# Shaping a nanobody against a Chloroflexota histidine phosphatase

The starting design is a 118-residue nanobody, modelled against a histidine phosphatase family protein from a Chloroflexota bacterium. Every structure and effect described here is computed, and none rests on a binding measurement.

Target sequence: MLKLYLIRHGETQWNAEGRIQGHSDIELNARGLEQARLLAARFRGEGAFDALYASPLRRAWRTATLVGEALNLPVISDARLIERSLGRLDGLTMPEIEEKFPDVHHAWHNGGPRPHIPDEEARETFIERTRSFLQDLRAQHHAGRVIAITHGGTINMLLMTGLNLDPERPLPFHIDNTSLNILHWGERGARLHLLNDTCHLHAPQPTFGTYSQYNAVQKINAAEVQ

Starting nanobody: QVQLVESGGGLVQPGGSLRLSCVASGFTSNMYMLNWFRQAPGKEREFVAGVLAGVDFTYYADSVKGRFTVSRDDAKNTVYLQMNSLKPEDTGVYYCKRREIGQPRGLWGQGTQVTVSS

Predicted complex (target, then binder):
């Protein structure tokens, strides 16, 4: 059985500002570095892992470096793990998107098909590179525990393709910074073993009192824009 | 200064072949996404094929799968588009677009004309 640990990078300043990052190479902020240290501490007693892969974008790479130090594993760069680029939306907040790209904002709010975004990474490309990563990973690792440190949108697409869900549908998974998301691959296919686990974070300062799991628009926006 | 220059376009009969080149200069990274697009007169620019450098992963639009192949020569900073079994509907101006990993925006080349005459 292969166990794939999909982990979202620690917080960046653009996460804190609600700003789409895409291919922009933003560093971890102080909170994100703390999250990554707590994540690394969680891994230090977990037993052996067979490999550690990461997106080469600095926010993911830095998170992976701390985990790799805790596990005494080298970090393997794989560009198929980068975040999806949303073209001209990269660098914008939701209010700026509403002002500059109102049709995109409207589609996201109401769940309808969205217009093409100039310079965006084609959805087909995004699907194919994530699928290719999983295919190669499974060919290389027959069994054991493998870590991939990547981004919210990419984890969503890896989960969609790994679970044989329709990757053309809106990406439904809410993935917090440094969360663990675990797929188990057996003879009968993949199972989602764990989703969005952040137990290594000690501070219970979320806005969960007003947050609803039924707010699909918020989850979709987080997956596409991060 | 960074620059992309396409070349290798021309006039060819249906069923023929062409190889396009996209030569990059001034770039310092081996980690990039380079896509080929084409634009027929009066139509929008459409994706054709591409490569994600660093992992040697290539991908193709359905309309060109099995006929077109992307390859790289890193020593020459060149990405090629080998086009076989050309059809009149492949006619258009072909552009390469390169985006460095870690950069929010890409750079377009000037384009090269491909004409498949029937």
């Amino acid at each position: 059985m292969l166990k794939l640990y999909l982990i979202r990078h620690g917080e960046t300043q653009w996460n804190a500002e609600g700003r789409i990052q895409g291919h922009s190479d933003i560093e971890l902020n102080a909170r994100g570095l703390e999250q990554a240290r707590l994540l690394a501490a969680r891994f230090r007693g977990e037993g052996a892992f067979d490999a550690l892969y990461a997106s080469p974008l600095r926010r993911a790479w830095r998170t992976a470096t701390l985990v790799g130090e805790a596990l005494n594993l080298p970090v393997i760069s794989d560009a198929r793990l980068i975040e999806r680029s949303l073209g001209r939306l990269d660098g914008l907040t939701m209010p700026e998107i509403e002002e500059k790209f109102p049709d995109v904002h409207h589609a996201w709010h109401n769940g309808g098909p969205r217009p093409h975004i100039p310079d965006e990474e084609a959805r087909e490309t995004f699907i194919e590179r994530t699928r290719s990563f999983l295919q190669d990973l499974r060919a290389q690792h027959h069994a054991g525990r493998v870590i991939a440190i990547t981004h919210g949108g990419t984890i969503n697409m890896l989960l969609m393709t790994g679970l044989n869900l329709d990757p053309e549908r809106p990406l439904p998974f809410h993935i917090d910074n440094t969360s663990l998301n675990i797929l188990h691959w057996g003879e009968r296919g993949a199972r989602l073993h764990l989703l969005n686990d952040t137990c290594h974070l000690h501070a219970p300062q979320p806005t969960f009192g007003t947050y609803s799991q039924y707010n699909a628009v918020q989850k979709i926006n987080a997956a596409e824009v991060q | 200064q960074v620059q992309l220059v396409e070349s290798g376009g021309g006039l060819v009969q249906p069923g023929g072949s062409l190889r396009l080149s996209c030569v990059a200069s001034g770039f310092t990274s081996n980690m990039y996404m380079l896509n080929w697009f084409r634009q027929a007169p009066g139509k929008e620019r459409e994706f054709v094929a591409g490569v994600l450098a660093g992992v040697d992963f290539t991908y193709y639009a359905d309309s060109v799968k099995g006929r077109f192949t992307v390859s790289r020569d890193d020593a020459k900073n060149t990405v090629y588009l080998q086009m076989n079994s050309l059809k009149p509907e492949d006619t258009g101006v072909y552009y390469c677009k390169r985006r460095e990993i870690g950069q929010p925006r890409g750079l377009w080349g000037q384009g090269t004309q491909v004409t498949v005459s029937s």

Numbering runs sequentially along each chain, not by an antibody scheme. The nanobody's CDR2 lies against the target's helical residues A79, R80 and T125 to S132, while CDR1 touches P56. CDR3 reaches the target's loops at H23, D25, I82 and D119.

Each candidate is made from the best design so far, the incumbent, and compared with it. Mutations are always in the nanobody.

## L52F

L52, in CDR2, rests against the target's A79 and R80. What does an aromatic ring do here?

Prediction: Computed binding goes down sharply. The nanobody can no longer be placed reliably, perhaps because the ring fits this space poorly.

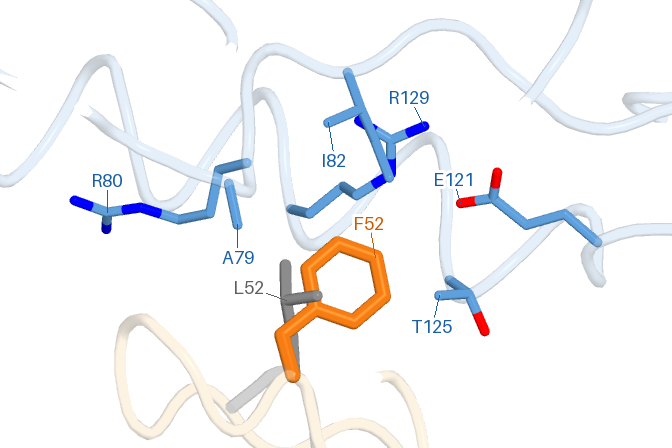
L52F near target A79 and R80, with the old side chain gray, the new one orange and target residues blue. These views use one predicted model apiece and draw its polar contacts as dashes; the text goes by what most predictions agree on, which may be fewer bonds.

## Y59G

Y59, also in CDR2, leans on target T125. What happens without its side chain?

Prediction: The mutation is strongly deleterious. Glycine makes no lasting target contact, so lost packing is a likely cause, possibly along with a looser backbone.

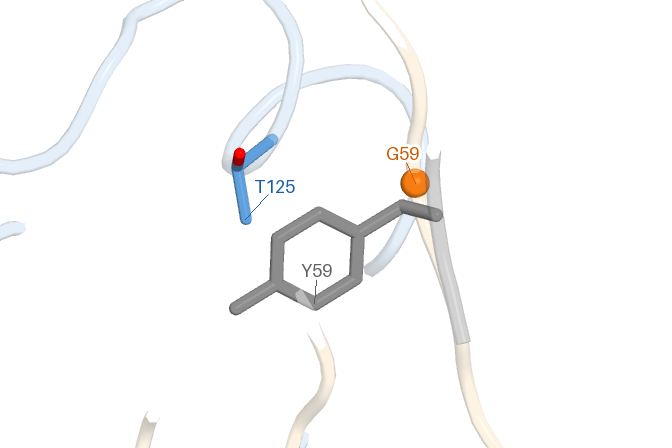
Y59G beside target T125.

## L52F, K97M and I101L

L52 touches target A79 and R80. In CDR3, K97 forms a salt bridge with target D119, and I101 contacts target I82. How do three hydrophobic replacements fare?

Prediction: Together they are severely damaging. No dependable pose emerges. L52F has a large penalty alone, so the other mutations cannot be judged.

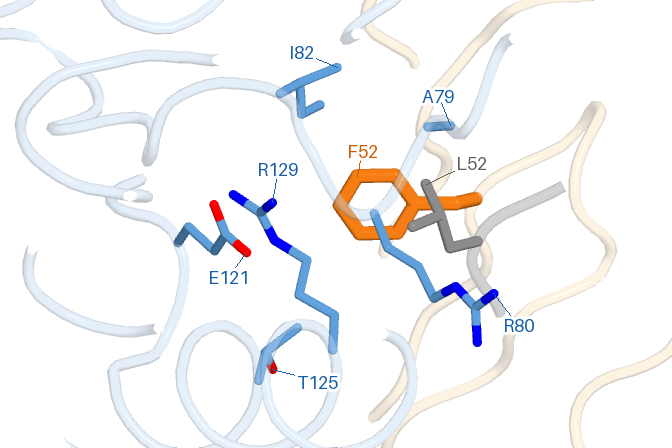
L52F near target A79, R80 and I82.

## M31D, I101L and R105Y

M31, in CDR1, meets target P56, and I101 meets target I82. R105, in CDR3, has no regular partner. What follows from changing all three?

Prediction: Computed binding falls steeply, and the pose becomes uncertain. A charged aspartate may suit nonpolar proline badly, but no mutation is isolated.

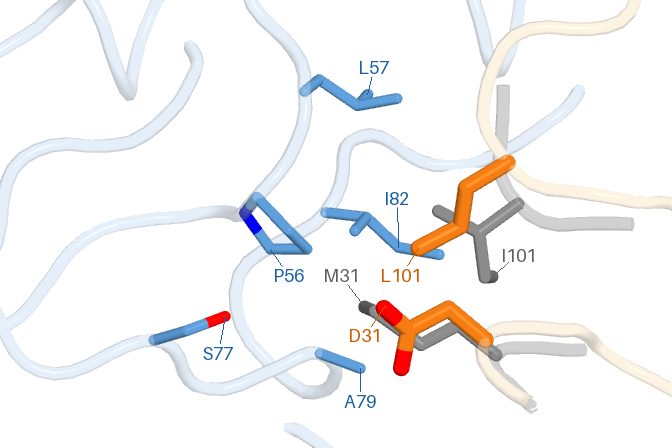
M31D and I101L near target P56 and I82.

## L52H

How does histidine compare with leucine against target A79 and R80?

Prediction: It is highly deleterious, leaving no trustworthy pose. Polar and nonpolar rings both fare badly here, which suggests that leucine's shape matters.

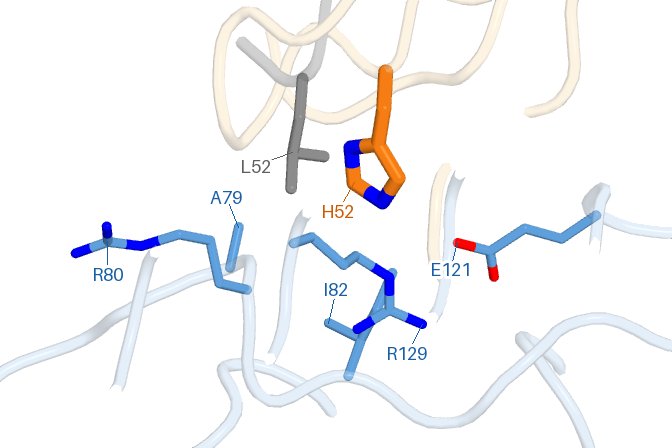
L52H near target A79 and R80.

## V55Y

V55, in CDR2, sits against target D78, A79 and R80. What does tyrosine bring?

Prediction: Computed binding drops a long way. The model finds no convincing placement, possibly because tyrosine is too bulky for this spot.

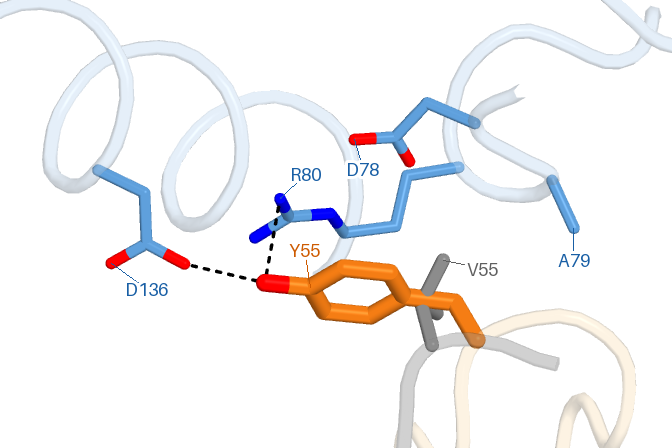
V55Y beside target D78, A79 and R80.

## R99Y

R99, in CDR3, lies against target H23 and hydrogen-bonds to the backbone of target D119. What if tyrosine takes over?

Prediction: The exchange is very damaging. Yet Y99 keeps both interactions, while the nanobody's F47 and W108 gain contacts with target A122 and D119, respectively. The contacts do not explain this loss.

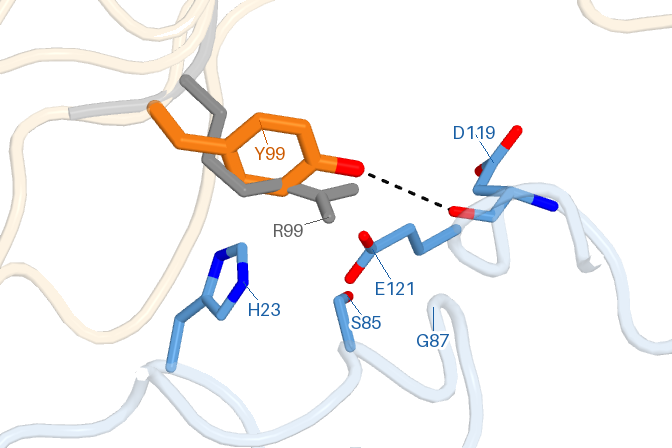
R99Y near target H23 and D119.

## Y59M, R99M and R105Y

The incumbent is still the starting design, with Y59 on target T125, R99 on target H23 and D119, and R105 unengaged. What do two methionines and a tyrosine do?

Prediction: The combination is beneficial and becomes the incumbent. M59 keeps T125, M99 keeps H23 without the hydrogen bond, and Y105 reaches target G87 and R88. Framework F37 and F47 pick up target A122 and E124, respectively, while K97 trades its salt bridge for a hydrogen bond to D119's backbone. Flexible methionines may let the surfaces settle together, though the credit belongs to the set.

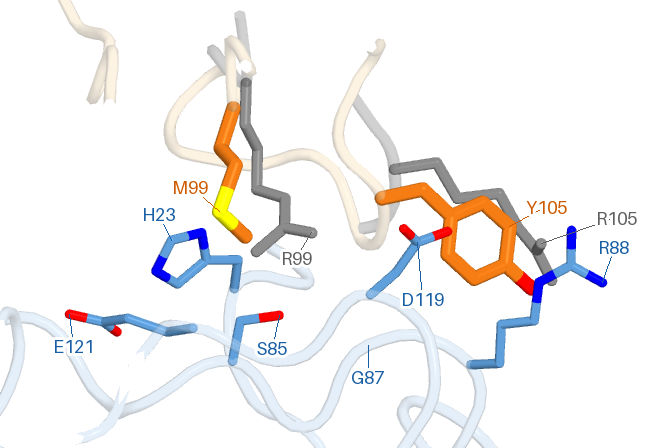
R99M and R105Y near target H23, G87, R88 and D119.

## V55F, F57I and Y105F

V55 now only grazes target D78 to R80. F57, in CDR2, spans target R80, E128, R129 and S132, and Y105 touches target G87 and R88. What comes of these three swaps?

Prediction: Computed binding goes down heavily. F55 contacts target S77 to A79 and F105 keeps its partners, but I57 retains only R80. Reduced helix coverage or bulk at position 55 could be responsible.

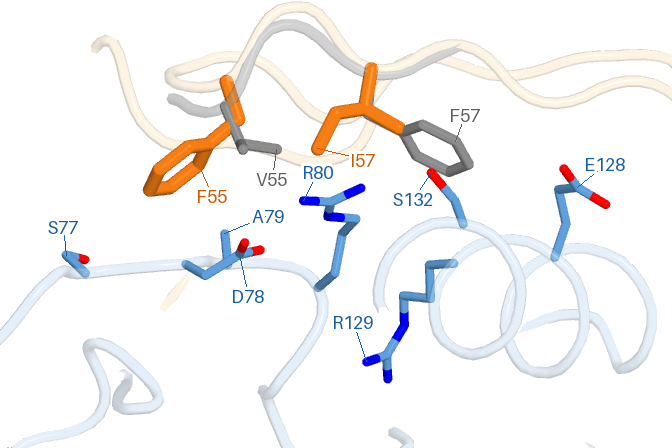
V55F and F57I near target S77 to R80, E128, R129 and S132.

## G102E

G102, in CDR3, makes a backbone-to-backbone hydrogen bond with target H23. How does adding a side chain affect binding?

Prediction: Glutamate is strongly deleterious, and the nanobody's placement turns unreliable. This close approach may need glycine's size and flexibility, and nearby target D25 could repel an acid.

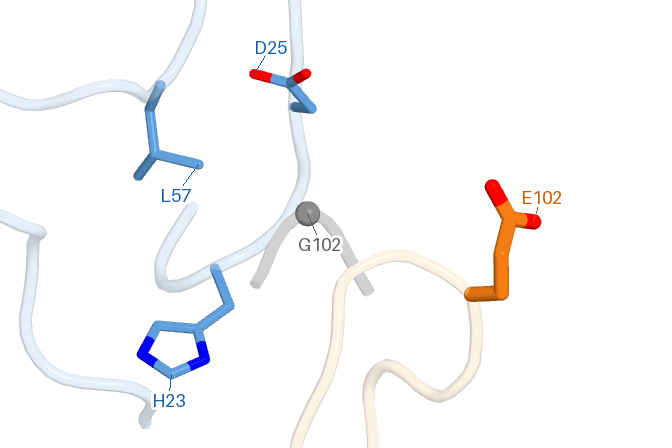
G102E near target H23 and D25, with the variant laid onto the earlier design's pose.

## G106A

G106, in CDR3, has no persistent target contact. Does one methyl group matter?

Prediction: It is advantageous, and this candidate becomes the incumbent. A106 touches target D119, although Y105 loses target G87 and R88. The methyl may add packing or steady the loop.

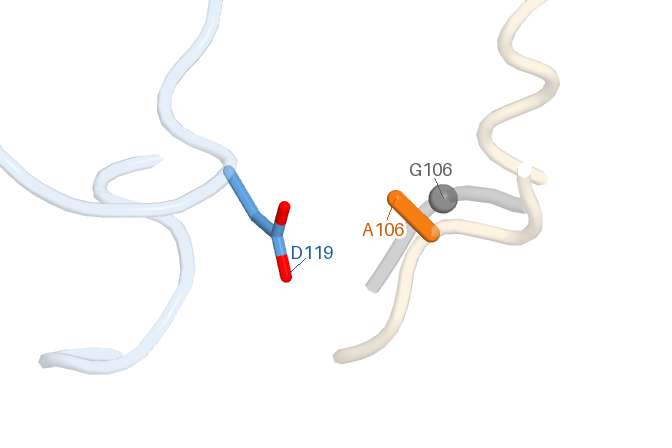
G106A beside target D119.

## L34M, I101L and Q103G

L34, in CDR1, has no steady target partner. I101 now contacts target L57 and I82, and Q103, in CDR3, bonds backbone to backbone with target H23. How does this trio fare?

Prediction: Computed binding goes down. M34 remains unengaged, L101 keeps only I82, and G103 merely brushes target H23 and S24. The lost packing and hydrogen bond may both contribute.

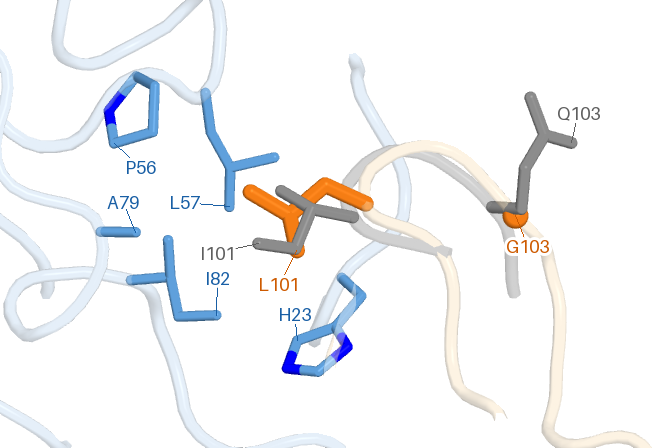
I101L and Q103G near target H23, L57 and I82.

## M59Y, M99R and I101L

M59 touches target T125, M99 target H23 and E121, and I101 target L57 and I82. What if two original residues return alongside leucine?

Prediction: The set is severely damaging and yields no credible pose. Every candidate containing I101L has lost ground, but it never appears alone, so its share is unclear.

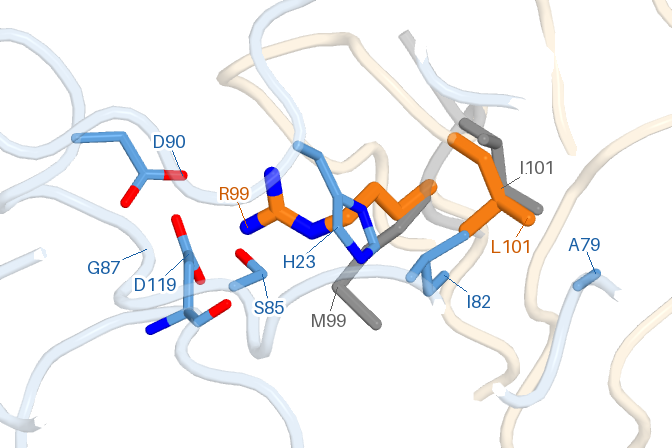
M99R and I101L near target H23, I82 and D119, with the variant laid onto the earlier design's pose.

## I101P

What does proline do in place of I101, which lies against target L57 and I82?

Prediction: Computed binding falls far. The pose shifts, and P101 meets target P56 instead. The nanobody's M31 gains target S77, its M33 leaves target E121 and T125 for H23 and I82, and its F47 loses target A122. Proline probably reshapes the loop while removing a hydrophobic anchor.

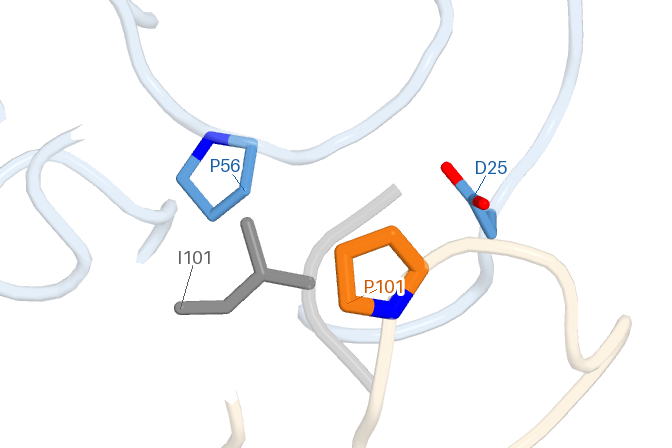
I101P near target D25 and P56, with the old binder laid onto the new pose.

## F57L

The nanobody's F57 covers target R80, E128, R129 and S132. How does leucine compare?

Prediction: Computed binding goes up, giving a new incumbent. Leucine keeps all those partners except E128, and framework F47 gains target T125. A smaller side chain may allow closer seating against the helix.

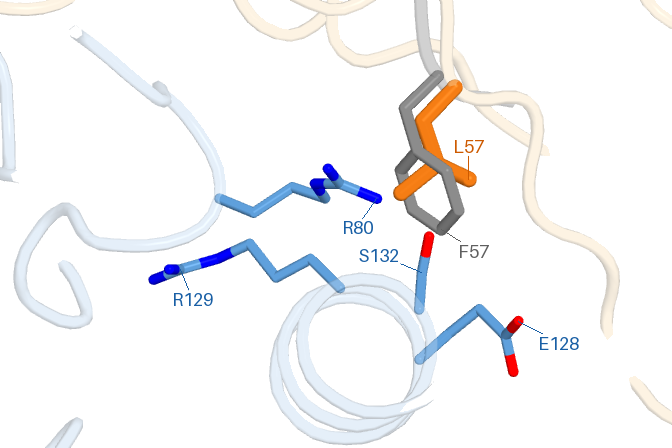
F57L near target R80, E128, R129 and S132.

## What this target wants from a binder

The best design carries F57L, Y59M, R99M, R105Y and G106A. Its predicted binding is far better than the starting design's, and its interface is modelled with confidence.

Final nanobody: QVQLVESGGGLVQPGGSLRLSCVASGFTSNMYMLNWFRQAPGKEREFVAGVLAGVDLTMYADSVKGRFTVSRDDAKNTVYLQMNSLKPEDTGVYYCKRMEIGQPYALWGQGTQVTVSS

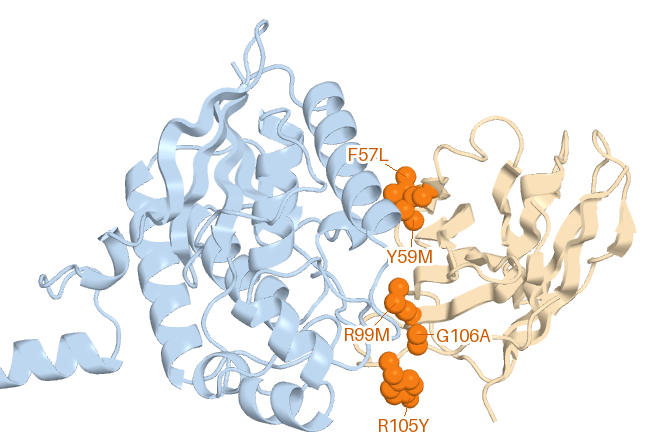
The final complex, with the target pale blue, the nanobody pale orange and side chains that differ from the start as orange spheres.

On the helical surface, the predictions favor moderately sized aliphatic side chains. The nanobody's L52, V55 and L57 surround target R80, and its M59 covers target T125 and E128. Its M31 meets target P56, while M33 and framework F47 extend the packing across target E121 to T125. Charged target residues can thus offer packing surface too, probably through their carbon chains.

At the target's loops, the predictions favor a CDR3 with I101 on target I82, M99 on target E121 and a small alanine at 106. The backbones of G102 and Q103 hydrogen-bond to target H23, while K97 and framework W108 supply hydrogen bonds to target D119. Support for M59, M99 and Y105 comes only as a group.

The predictions disfavor rings at nanobody positions 52 and 55, glycine at 59, tyrosine at 99, proline at 101 and glutamate at 102.